Fitting a nanobody to a bacterial SCP orthologue domain

This site poses a mixed chemical problem. A greasy stretch of loop, whose backbone offers hydrogen bonds, lies near helices carrying hydroxyls and charges of both signs, and a binder has to suit both kinds of surface. The target is the bacterial SCP orthologue domain-containing protein from Bifidobacterium aquikefiri. All structures and binding outcomes here come from computation, and none has been measured.

Target sequence: MQQWAEGARRMLPAQAGEEERSRFVSPDLPRAVWAMSVRYSLYLLQLRAPGPGVEVRVAPWGAVKILDGPASDPHNLTPPDVIELEPDVWLRLACGITTWSEEKQAGHISAIGERDDLSRLLPLV

Starting nanobody: QVQLQESGGGLVQAGGSLTLSCAVSGLISSIHAVGWFRQAPGKEREFVAAITVILGITYYTDSVKGRFTISRDNAKNTVFLQMNSLKPEDTAVYYCAALGLGVDGRAYKEEVYAYWGQGTQVTVSS

Residues are numbered sequentially along each chain, not by an antibody scheme. Mutations are always in the binder, and each mutant is built from and compared with the running best, initially the starting nanobody.

Can the L101K mutant out-bind the running best? Prediction: no, it falls short. Binder L101, in CDR3, rests against target V125. With lysine there, the complex cannot be modelled reliably. A charged side chain is probably a poor partner for this hydrophobic spot.

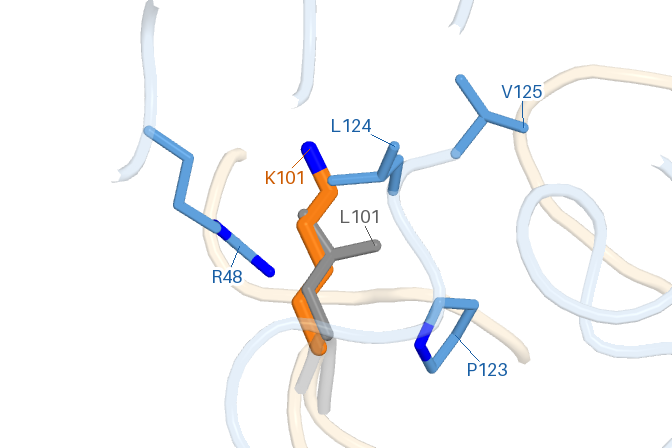
L101K is laid onto the earlier pose near target R48 and P123 to V125, with the old side chain gray, the new one orange and the target blue. The close-ups each come from a single predicted structure, whose polar contacts are dashed; a bond that most other predictions lack is treated as absent in the text.

Does L55F/G105R leave the target more firmly bound? Prediction: no, less firmly. In CDR2, binder L55 nestles against target A5, C95 and V125, while G105 in CDR3 grazes target T99. The mutant's placement is uncertain. Both mutations add bulk, so either could crowd the interface.

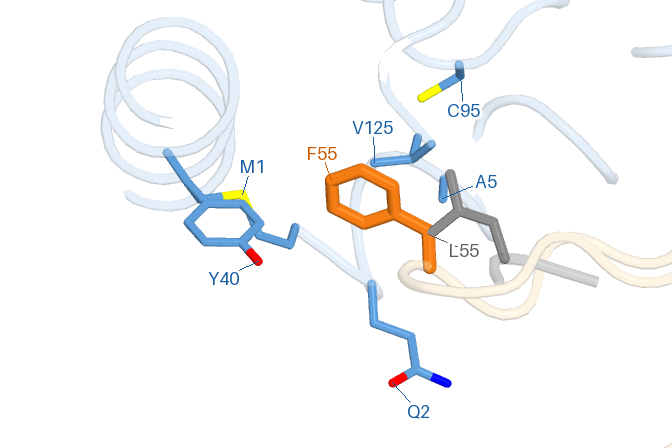
L55F is shown with target Q2, A5, Y40, C95 and V125.

Is L101N/Y108F a better binder, a worse one or an equivalent? Prediction: a worse binder. Asparagine replaces the binder's hydrophobic contact with target V125 by a polar amide, and Y108, a CDR3 residue lying against target G17, loses its hydroxyl. No dependable pose emerges, and the two effects cannot be separated.

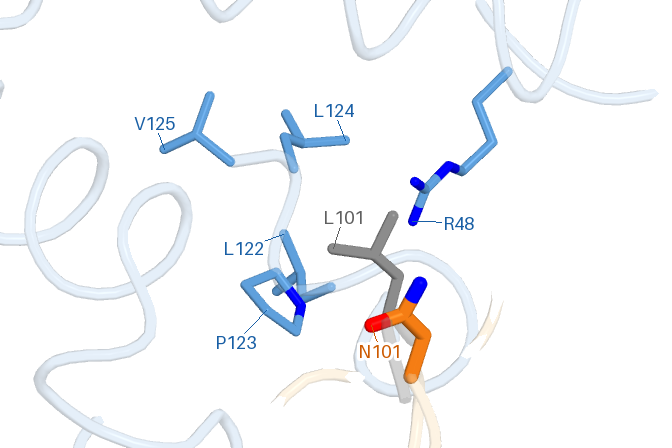
L101N is shown with target R48 and L122 to V125.

Is G105Y bad news for binding? Prediction: yes, binding suffers. This mutation alone, beside target T99, leaves the binding geometry unresolved. There may be no room for a ring, or CDR3 may need a backbone shape that glycine adopts most easily.

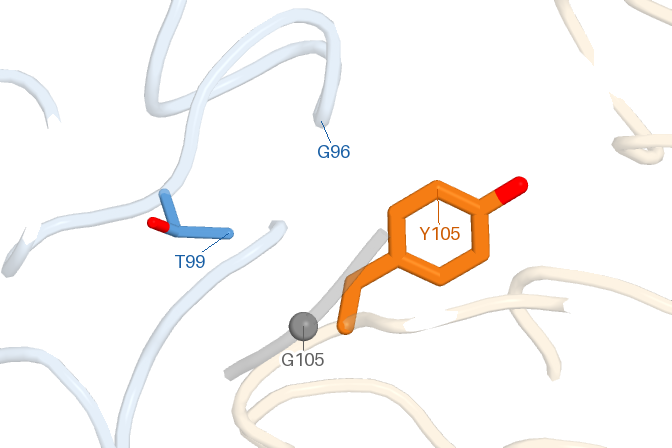
G105Y is shown with target G96 and T99.

Does T58H/L101P weaken or strengthen binding? Prediction: it weakens binding. Binder T58, in CDR2, only brushes target R9, and the mutant has no trustworthy pose. Proline shortens the side chain facing target V125 and constrains the loop, a plausible cause, though the histidine may contribute.

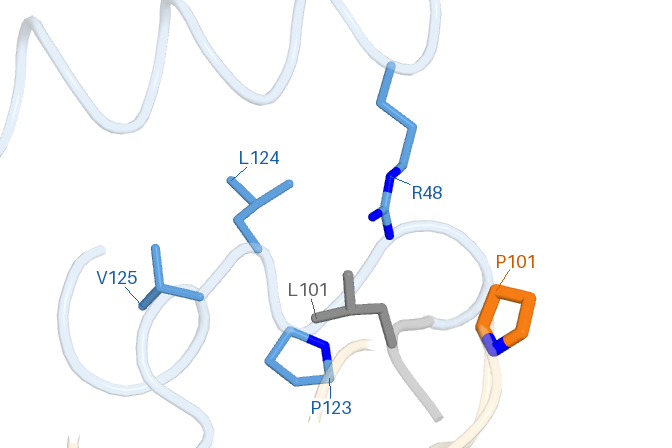
L101P is shown with target R48 and P123 to V125.

What would you anticipate from V103T/R106H, both in CDR3? Prediction: a large improvement. Binder T103 keeps valine's backbone hydrogen bond to target L122. Binder R106 forms salt bridges with target E20 and E102 but sits near the like charge of target R23. Histidine gives up those bridges, hydrogen-bonds to E102 and lies against target R23 and T99. Relieving repulsion might help, as might threonine's hydroxyl, but neither mutation can claim the credit alone. Both are carried forward.

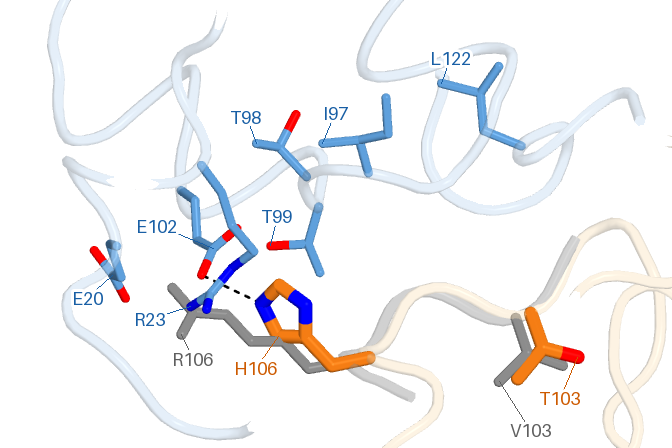
R106H and V103T are shown with target E20, R23, T99, E102 and L122.

Can L101K/T103I out-bind the new running best? Prediction: no, it falls far short. Binder L101 now touches target L124 as well as V125, and T103 bonds to the backbone of target L122. The mutant cannot be placed with confidence. Lysine already carries a predicted penalty by itself, although isoleucine may add to it.

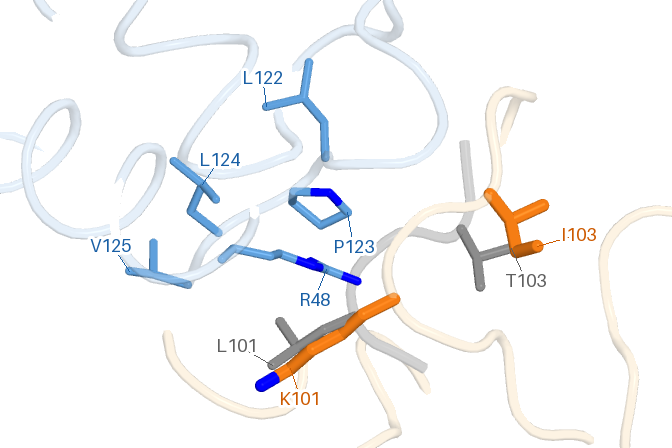
L101K and T103I are shown with target R48 and L122 to V125.

Does L55H/L101S give a firmer hold? Prediction: no, a much looser one. Binder L55 contacts target Q2, A5, C95 and V125, and L101 covers target L124 and V125. No clear pose survives the change. Making both leucines polar probably strips the hydrophobic cover from around V125.

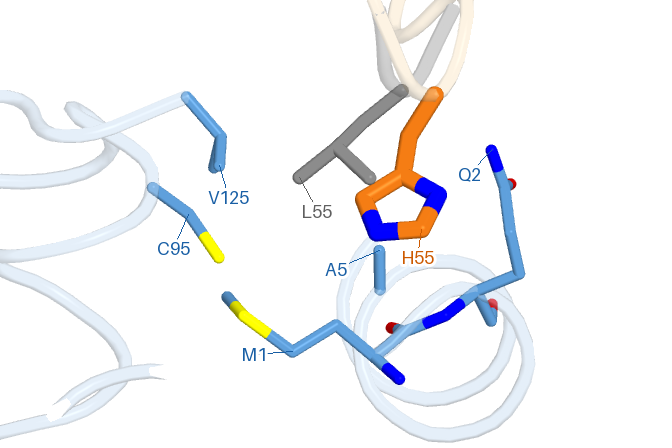
L55H is laid onto the earlier pose near target Q2, A5, C95 and V125.

How does H106R/V112Y rate: better, worse or equivalent? Prediction: a far worse binder. Arginine replaces the histidine bonded to target E102, and tyrosine replaces a CDR3 valine with no steady hold on the target. The resulting pose is unreliable. Returning charge beside target R23 could matter, or the ring could disturb the loop's own fold.

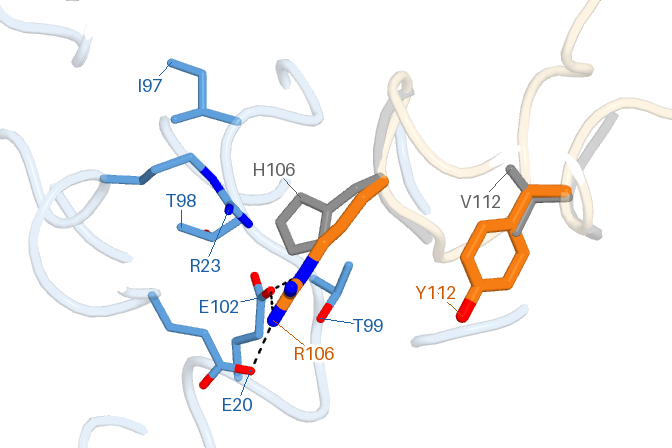
H106R and V112Y are shown with target E20, R23, T99 and E102.

Is I54D/H106R bad news for binding? Prediction: no, it is roughly neutral. In CDR2, binder D54 retains isoleucine's backbone hydrogen bond to target Q2 but loses its contact with target V125. Binder R106 makes a salt bridge with target E102, again near R23, and binder D104 gains contact with target W100. Arginine is thus tolerated in this pairing, which casts suspicion on V112Y in the previous mutant and cautions against crediting histidine alone for the earlier gain. The running best stays.

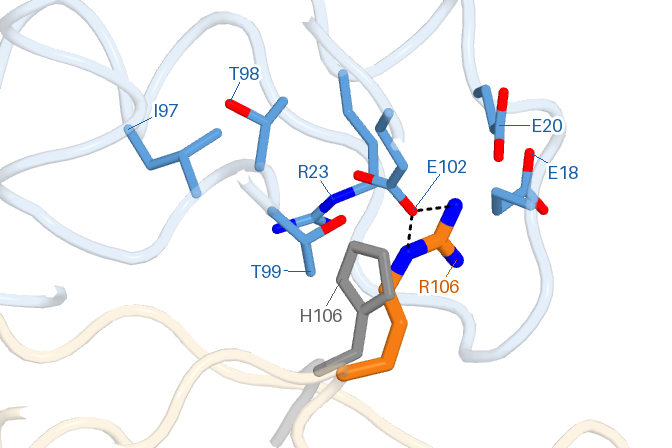
H106R is shown with target E18, E20, R23, T99 and E102.

Does L55I/D104E weaken or strengthen binding? Prediction: it strengthens binding. Binder I55 keeps the contacts with target A5, C95 and V125, dropping Q2. In CDR3, D104 hydrogen-bonds to the backbone of target W100, whereas E104 bonds to the backbone of target S101 and the side chains of S101 and S119. Both acids lie against target T99 and S119. Binder H106 also gains a hydrogen bond to target R23. Glutamate's extra reach is a plausible explanation, though isoleucine may share the credit. This mutant becomes the running best.

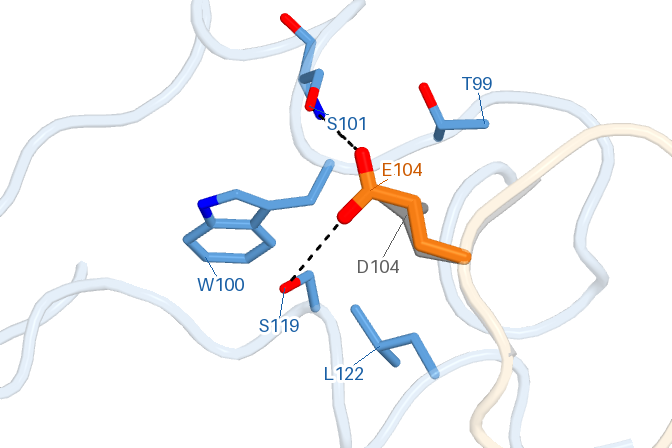
D104E is shown with target T99, W100, S101, S119 and L122.

What would you expect from I55V/E104L? Prediction: a steep decline. Valine offers less surface to target A5, C95 and V125, and leucine's side chain cannot hydrogen-bond to the target serines as E104 does. The model settles on no convincing arrangement, and either loss could be responsible.

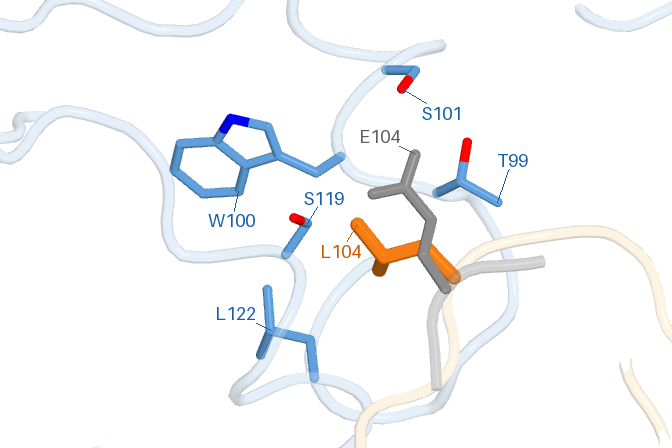
E104L is laid onto the earlier pose near target T99, W100, S101 and S119.

Can Y59D/G105P out-bind the running best? Prediction: no, it falls far behind. Binder Y59, in CDR2, only skims target A14, G96 and I97, as G105 skims target T99. The mutant's position is doubtful, and such light contacts explain little. Proline may distort CDR3, or aspartate may be unwelcome by that nonpolar surface.

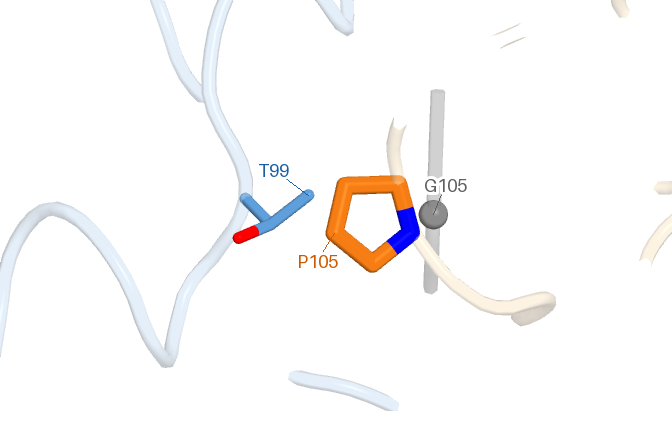
G105P is laid onto the earlier pose near target T99.

Does L101M leave the target more firmly bound? Prediction: no, less firmly. Methionine still touches target L124 and V125, and binder G102 even gains a backbone hydrogen bond with target L122. The contacts do not explain the decline. Perhaps branched leucine fits more snugly than flexible methionine.

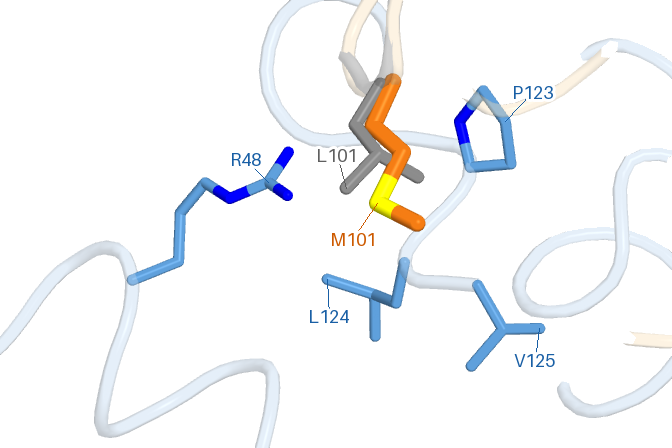
L101M is shown with target R48 and P123 to V125.

Is G100L better, worse or equivalent? Prediction: a better binder. Neither glycine nor leucine at this CDR3 position makes a lasting contact with the target, so contacts offer no explanation. Leucine may steady the loop next to binder L101. The mutation is carried forward.

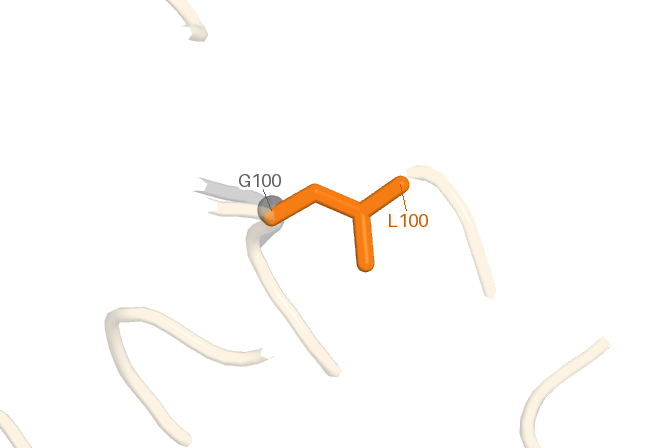
G100L is shown with no target residue close enough to draw.

Is T103I bad news for binding? Prediction: yes, binding suffers. The backbone hydrogen bond to target L122 persists, but binder D62, in the framework, loses its hydrogen bond to target Q15. Threonine's small, polar side chain seems to suit this position better, possibly through its effect on how the whole nanobody sits.

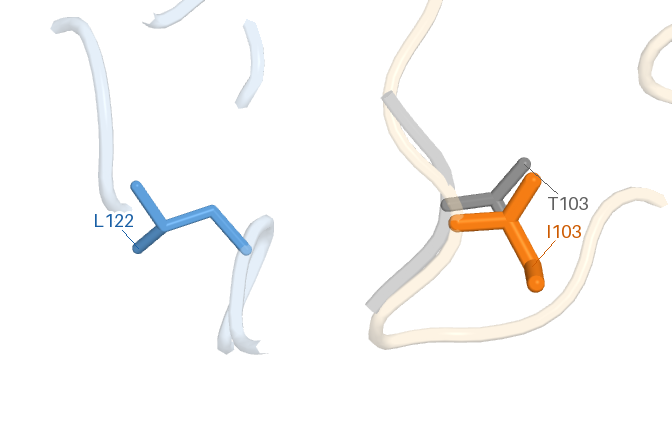
T103I is shown with target L122.

The best design overall carries L55I/G100L/V103T/D104E/R106H. It is predicted to bind far better than the start, with moderate confidence in the modelled interface.

Final nanobody: QVQLQESGGGLVQAGGSLTLSCAVSGLISSIHAVGWFRQAPGKEREFVAAITVIIGITYYTDSVKGRFTISRDNAKNTVFLQMNSLKPEDTAVYYCAALLLGTEGHAYKEEVYAYWGQGTQVTVSS

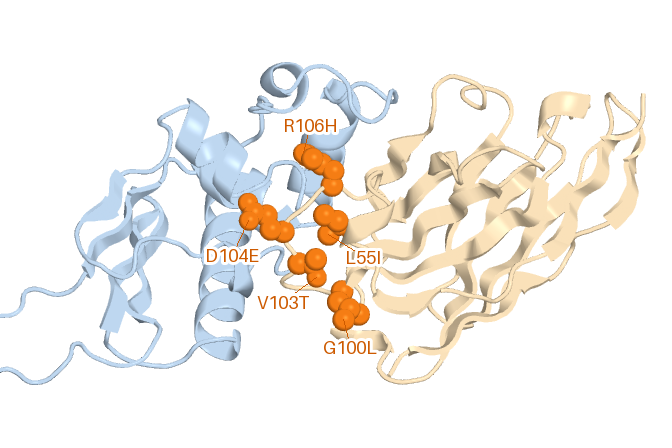
The whole final complex is shown with the target pale blue, the binder pale orange and the side chains that differ from the start as orange spheres.

The predictions favor aliphatic cover around target V125, with leucine at binder position 101 and isoleucine or leucine at 55. Binder G102 and T103 pair with the backbone of target P123 and L122, and threonine is preferred to isoleucine at 103. Binder H32 and I54 add contacts with the end of the target chain, while framework residues F47, Y60, D62 and K65 meet target A14 to A16, although these framework positions are untested.

On the polar side, the predictions favor glutamate at binder 104, reaching target S101 and S119, and histidine at 106, between target R23 and E102. Both arrive with partner mutations, and arginine at 106 can be tolerated. Behind the interface, they favor leucine over glycine at binder 100. They argue against replacing binder L101, even with methionine, or G105 with something bulky or rigid. More tentatively, they discourage rings at 55 and 112 and a hydrophobic side chain at 104.